# A nanobody against S-adenosylmethionine decarboxylase

The target was the S-adenosylmethionine decarboxylase proenzyme from Thermoplasmatales, the precursor of an enzyme of polyamine synthesis. The site consisted mainly of a helix face and a neighbouring β-strand with an exposed edge. Every effect on binding described here was computed from predicted structures; neither structures nor outcomes were measured.

Target sequence: MEVGVGIHIIADFYGVDSELIATTERMYPIIEGAVEYGRLTKISSDYYQFRPKGASGIVLLAESHLSFHTWPEYGLVTLDIYTCGDPKTADDAFAYLVDKLRPTSISTRKIVRGDMIEEAGENQIEEAALH

Starting nanobody (VHH): EVQLVESGGGLVQPGRSLTLSCAASGFTFDDLFMGWYRQAPGKQRELVAAIVSGLIIYADSVKGRFTISRDNAKNSIYLQMNSLRPEDTALYYCAKLAIVNQVAYVYDYYQYWGQGTQVTVSS

Numbering runs sequentially along each chain, without an antibody scheme. The binder's CDR1 and CDR2 loops covered the helix around target Phe94 and Val98, while CDR3 paired with the strand from target Thr108 to Val112. All substitutions were in the binder, and each mutant was compared with the parent sequence, the best design up to that point.

## The strand edge and the helix beside it

The first mutant combined Leu55Pro, Tyr105Ile and Tyr107Phe. Leu55 had touched target Ala95; Tyr105 had contacted target Glu2, Val112 and Asp115; and Tyr107 had met target Met1 and Lys110. Predicted affinity fell sharply, and no reliable pose emerged. Proline may have distorted CDR2, although its effect was not isolated.

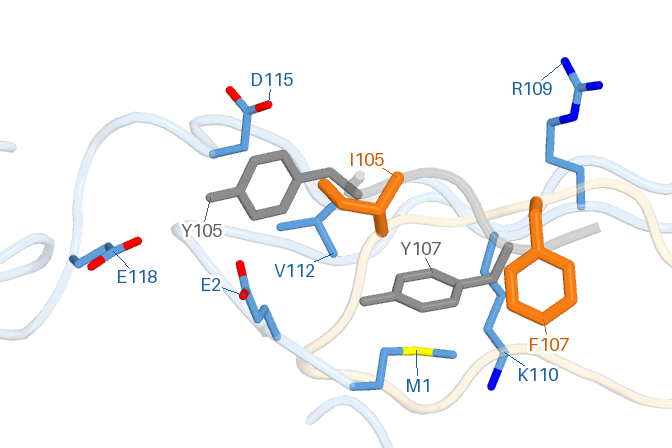
Tyr105Ile and Tyr107Phe overlaid on the parent pose near target Glu2, Lys110 and Val112, with old side chains gray, new ones orange and target residues blue. The close-ups each come from a single predicted structure, whose polar contacts are dashed; the description keeps to bonds found in a majority of the models.

Leu32Ala, at a contact with target Phe94, came with Tyr105Thr and Tyr107Val along the strand. This mutant ranked far lower and could not be placed with confidence. Shrinking three side chains at once perhaps removed too much packing.

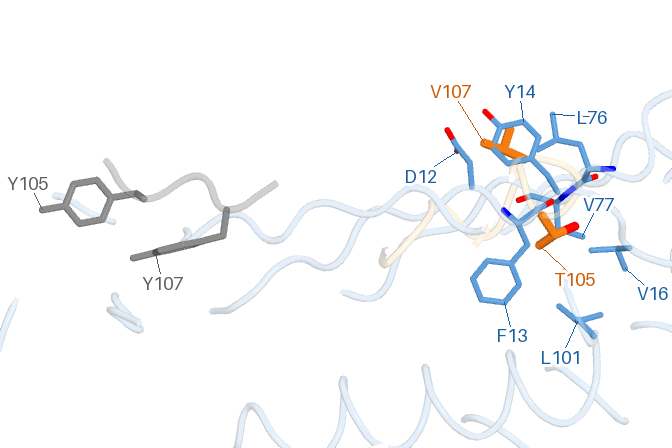
Tyr105Thr and Tyr107Val overlaid on the parent pose, with target Phe13 and Tyr14.

The same three substitutions were then joined by Gln111Met, where glutamine had touched target Ser105 and hydrogen-bonded to the backbone of target Ile106. The result again ranked far worse than the parent sequence. Its pose was uncertain, so methionine evidently did not rescue the set.

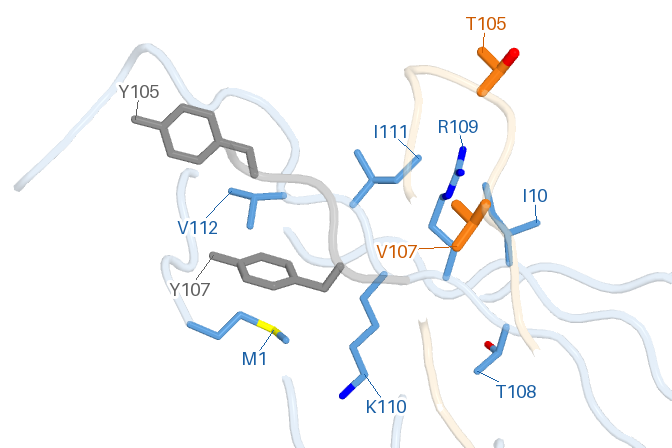
Tyr105Thr and Tyr107Val overlaid on the parent pose beside target Lys110 and Val112.

Tyr105Thr was next paired with Tyr109Phe, whose tyrosine had lain against target Thr108 and Lys110. Predicted affinity was essentially unchanged, and the parent sequence was kept. Thr105 traded the hydrogen bond to target Glu2 for one to Asp115, while Phe109 preserved the packing. Both retained their backbone hydrogen bonds, suggesting that strand pairing mattered more than either tyrosine hydroxyl.

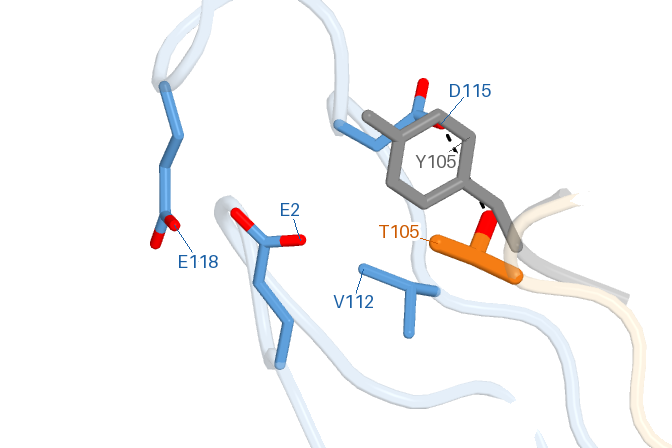
Tyr105Thr with target Glu2, Val112 and Asp115.

Val52Leu and Leu97Phe accompanied Tyr107Phe. Val52 had nestled among target Phe94, Ala95 and Val98, and Leu97 against target Ile106 and Thr108. The combination ranked much lower, with no dependable pose. The larger side chains may have crowded these hydrophobic contacts.

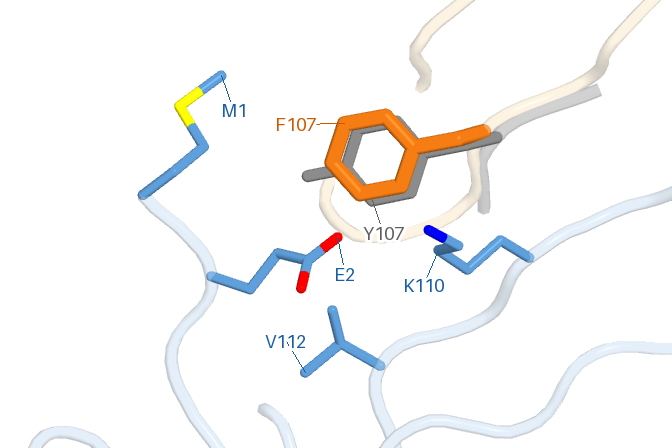
Tyr107Phe with target Met1 and Lys110.

Ser53His altered a contact with target Asp91, while Tyr109Thr removed the ring lying over target Thr108 and Lys110. Together they were expected to reduce affinity greatly. The binder's placement was unresolved, leaving loss of that ring as only one possible cause.

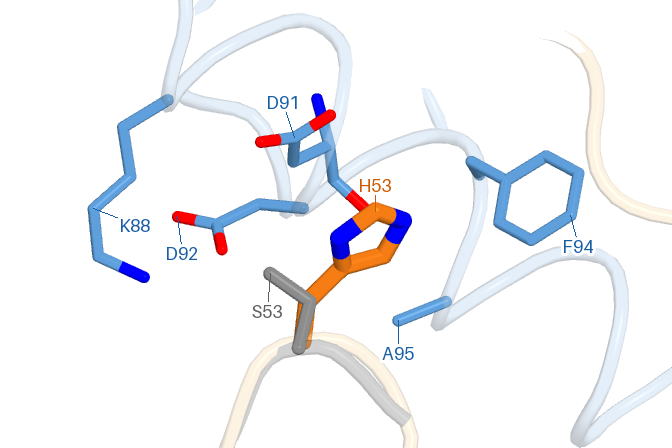
Ser53His overlaid on the parent pose near target Asp91 and Phe94.

Ile57His replaced a side chain resting on target Val98, Asp99 and Arg102, and Tyr105Asn replaced the ring beside target Val112. The pair ranked far worse and gave no convincing complex. Histidine may have suited target Val98 less well than the aliphatic isoleucine did.

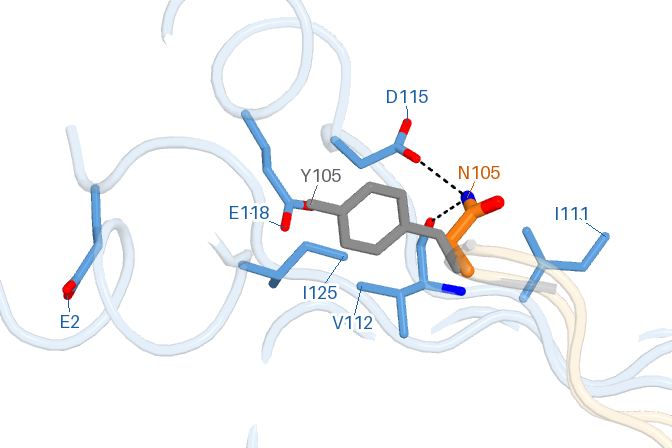
Tyr105Asn with target Glu2, Val112 and Asp115.

## Where CDR2 and CDR3 flank the site

Ser53Tyr enlarged the residue next to target Asp91, and Tyr107Ile removed the ring touching target Met1 and Lys110. This mutant ranked higher and became the parent sequence. Tyr53 lay against target Phe94 and hydrogen-bonded to target Asp91 and Lys110. Ile107 kept the backbone bond to target Lys110, and binder Gln111 gained a bond to the backbone of target Thr104. A tyrosine bridging helix and strand plausibly helped, though the substitutions were not separated.

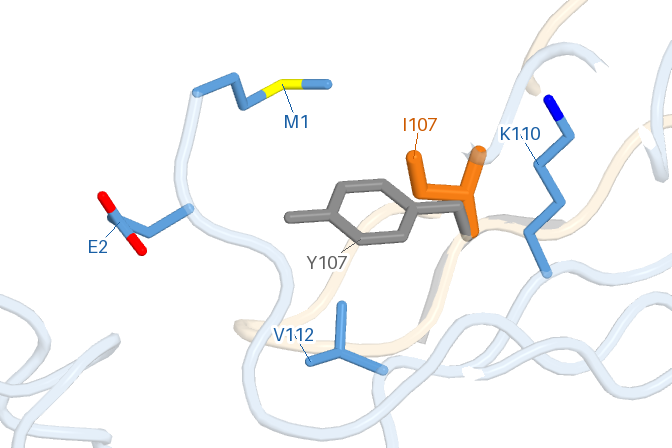
Tyr107Ile with target Met1 and Lys110.

Ile57Arg, at the contact with target Val98, Asp99 and Arg102, was combined with Tyr105Asn beside target Val112 and Asp115. Predicted affinity fell steeply. Arg57 formed a salt bridge with target Asp99 and reached target Tyr37, but left Val98 and Arg102. Asn105 stayed paired with the strand, while binder Gln111 lost its bond to target Thr104. The salt bridge may not have repaid the lost hydrophobic packing.

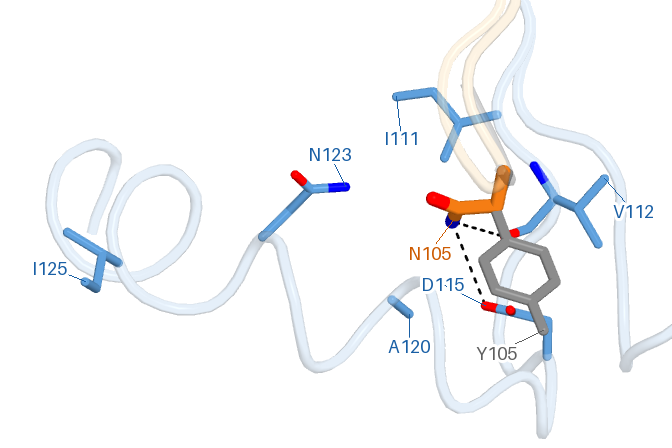
Tyr105Asn with target Val112 and Asp115.

Tyr53Pro removed the bridge between target Asp91 and Lys110, alongside Tyr105Thr at target Val112. The mutant ranked much worse, and its pose was unreliable. Because Thr105 had been tolerated earlier, proline was the likelier cause.

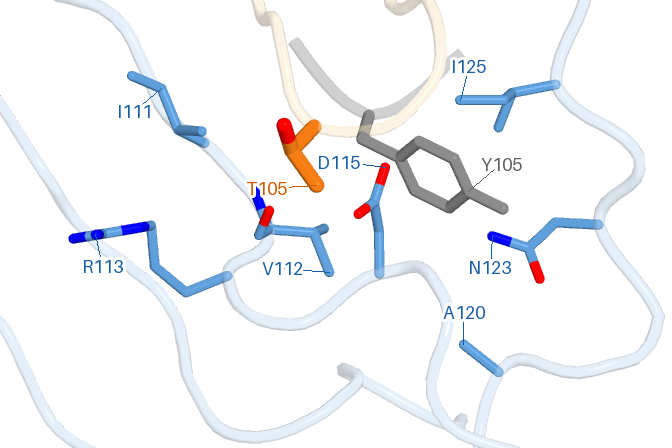
Tyr105Thr overlaid on the parent pose near target Val112 and Asp115.

Leu32Tyr, Ala104Leu, Val106Ile and Ile107Leu were made together. Leu32 had touched target Phe94, Val106 target Arg109 and Ile111, and Ile107 target Lys110; Ala104 had no consistent partner. A large fall in predicted affinity followed. Without a trustworthy pose, the contacts could not explain it.

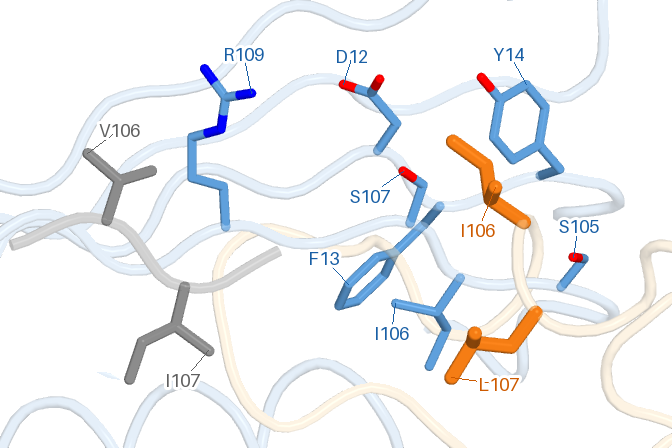
Val106Ile and Ile107Leu overlaid on the parent pose, with target Ser107 and Arg109.

Asp108Phe replaced the salt-bridge partner of target Arg109, and Gln111Tyr the side chain bonded to the backbone of target Thr104 and Ile106. The design ranked far lower and found no well-defined position. Exchanging two polar anchors for bulky rings was probably costly.

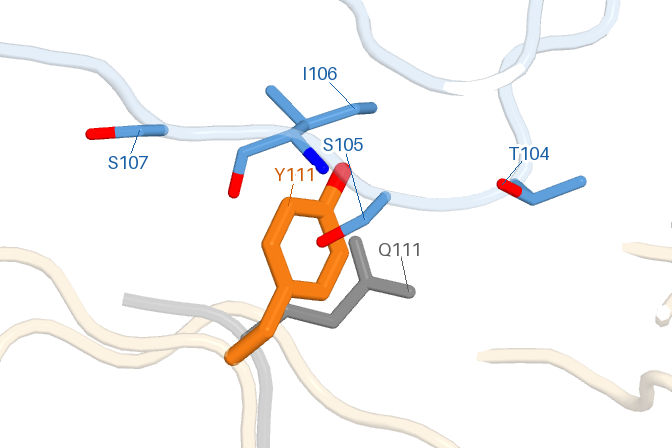
Gln111Tyr overlaid on the parent pose near target Thr104 and Ile106.

Phe33Tyr changed a contact with target Val98, while Tyr53Arg and Ile107Glu changed two residues bonded to target Lys110. These substitutions were expected to reduce affinity substantially, and no clear pose was obtained. Added polarity near the hydrophobic helix face, or repulsion between binder Arg53 and target Lys110, may have contributed.

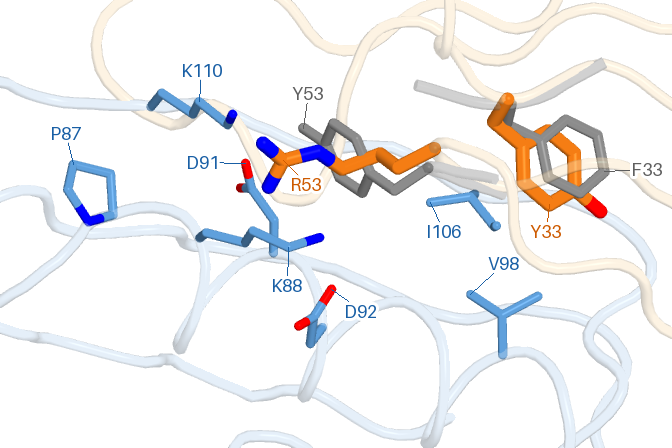
Tyr53Arg and Phe33Tyr overlaid on the parent pose near target Asp91, Val98 and Lys110.

## Side chains along the paired strand

Tyr105Thr, Val106Thr and Tyr110Glu all lay in CDR3. Tyr105 had contacted target Val112 and Asp115, Val106 had touched target Arg109 and Ile111, and Tyr110 had lacked a stable contact. Predicted affinity rose, and all three were carried forward. Thr105 preserved its position's contacts, Thr106 kept only target Arg109, and Glu110 gained a hydrogen bond to target Ser107. That bond and threonine's preference for β-strands were both plausible contributors.

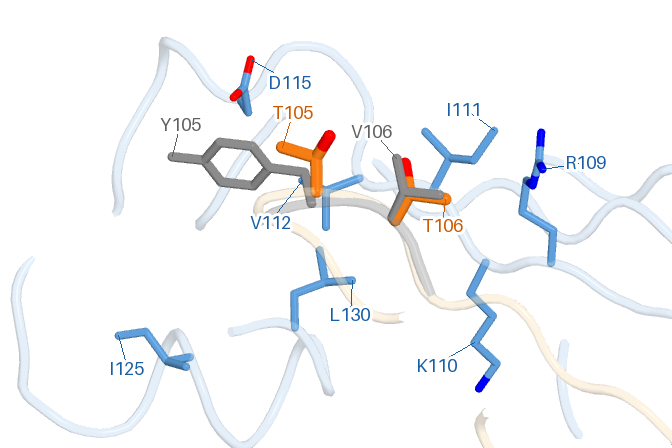
Tyr105Thr and Val106Thr with target Arg109, Ile111 and Val112.

## The helix face and the start of the strand

Ile57Tyr, at target Val98, Asp99 and Arg102, came with Gln111Leu, at the backbone of target Thr104 and Ile106. The mutant ranked far worse, with its placement in doubt. The ring may have fitted the helix poorly, and leucine could not reproduce glutamine's hydrogen bonds.

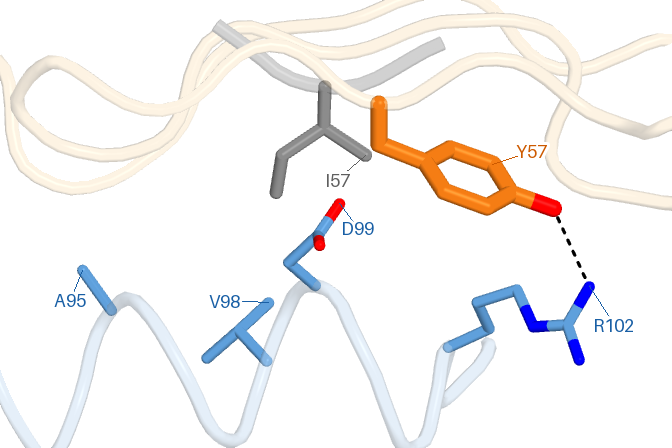
Ile57Tyr with target Val98, Asp99 and Arg102.

Leu97Tyr enlarged the residue on target Ile106, and Thr105Leu changed the one beside target Val112 and Asp115. Predicted affinity fell markedly. Leu105 retained those contacts, and Tyr97 hydrogen-bonded to the backbone of target Ile106, but binder Gln111 lost both its bonds. The tyrosine may have displaced glutamine without adequate compensation.

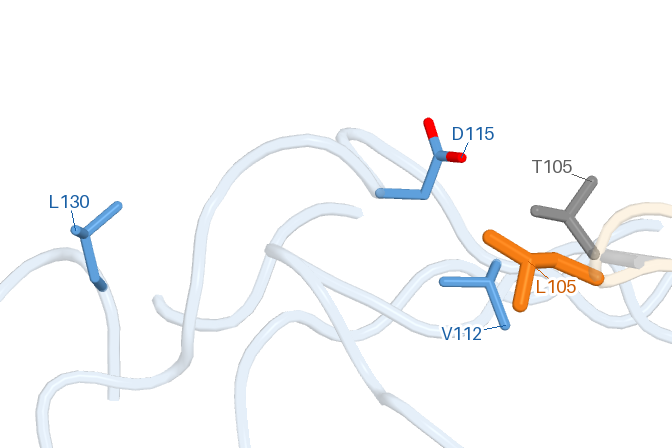
Thr105Leu with target Val112 and Asp115.

Another mutant carried Leu32Ala, Leu55Lys, Ala98Gly and Gln111Met. Leu32 had touched target Phe94, Leu55 target Ala95, and Gln111 the backbone of target Thor104 and Ile106; Ala98 had no regular contact. It ranked better and replaced the parent sequence.

Lys55 kept target Ala95, reached target Tyr37 and formed a salt bridge with target Asp99. Met111 lay along target Ser105 and Ile106, while binder Leu97 and Trp113 picked up target Thr108 and Thr104, respectively. In exchange, Ala32 only grazed target Phe94, Tyr53 lost its hydrogen bond to target Asp91, and Ile57 left target Arg102. Gaining a salt bridge while Ile57 still covered target Val98 may have helped, but no single substitution could be credited.

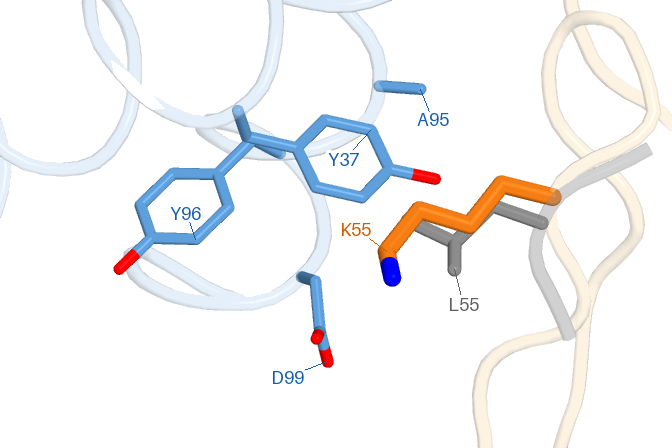
Leu55Lys with target Tyr37, Ala95 and Asp99.

Phe33Ile, Tyr53His and Ile57Lys were then combined. Phe33 had touched target Val98 and Ile106; Tyr53, target Asp91, Phe94 and Lys110; and Ile57, target Val98 and Asp99. The mutant ranked much lower and lacked a credible pose, possibly because too much hydrophobic cover was stripped from the helix.

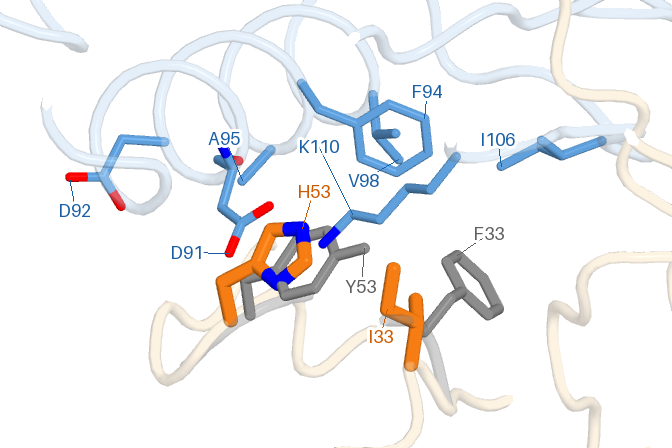
Tyr53His and Phe33Ile overlaid on the parent pose near target Phe94, Val98 and Ile106.

## The interface as a whole

The best design ranked far higher than the start and had a confidently predicted interface. It carried Leu32Ala, Ser53Tyr, Leu55Lys, Ala98Gly, Tyr105Thr, Val106Thr, Tyr107Ile, Tyr110Glu and Gln111Met.

Final sequence: EVQLVESGGGLVQPGRSLTLSCAASGFTFDDAFMGWYRQAPGKQRELVAAIVYGKIIYADSVKGRFTISRDNAKNSIYLQMNSLRPEDTALYYCAKLGIVNQVATTIDYEMYWGQGTQVTVSS

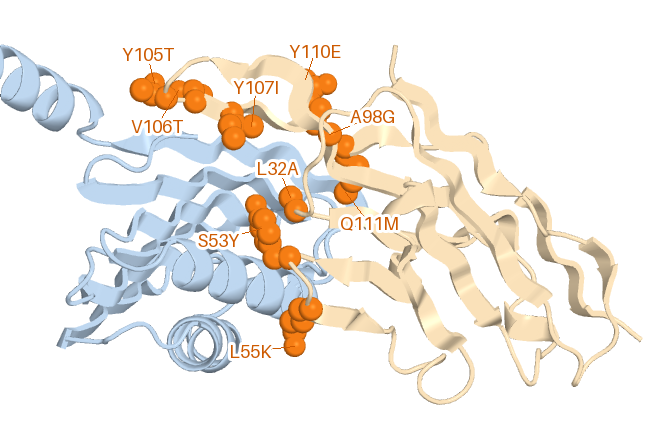
The final complex, with the target pale blue, the binder pale orange and side chains that differ from the start as orange spheres.

Along the strand, the predictions favored backbone pairing of binder positions 105, 107 and 109 with target Val112, Lys110 and Thr108. The β-branched Thr105, Thr106 and Ile107 suited this stretch, together with a ring at 109 and Asp108 opposite target Arg109. Binder Leu97 and Met111 covered target Ile106.

On the helix, they favored hydrophobic binder residues Phe33, Val52 and Ile57 around target Val98, Tyr53 spanning target Phe94 and Lys110, and Lys55 facing target Asp99.

They disfavored mutants with proline in CDR2, histidine or arginine at binder position 53, charged or aromatic replacements for Ile57, or rings at 97 and 108. These cautions remain inferences, because each of those substitutions was tried only in combination with others.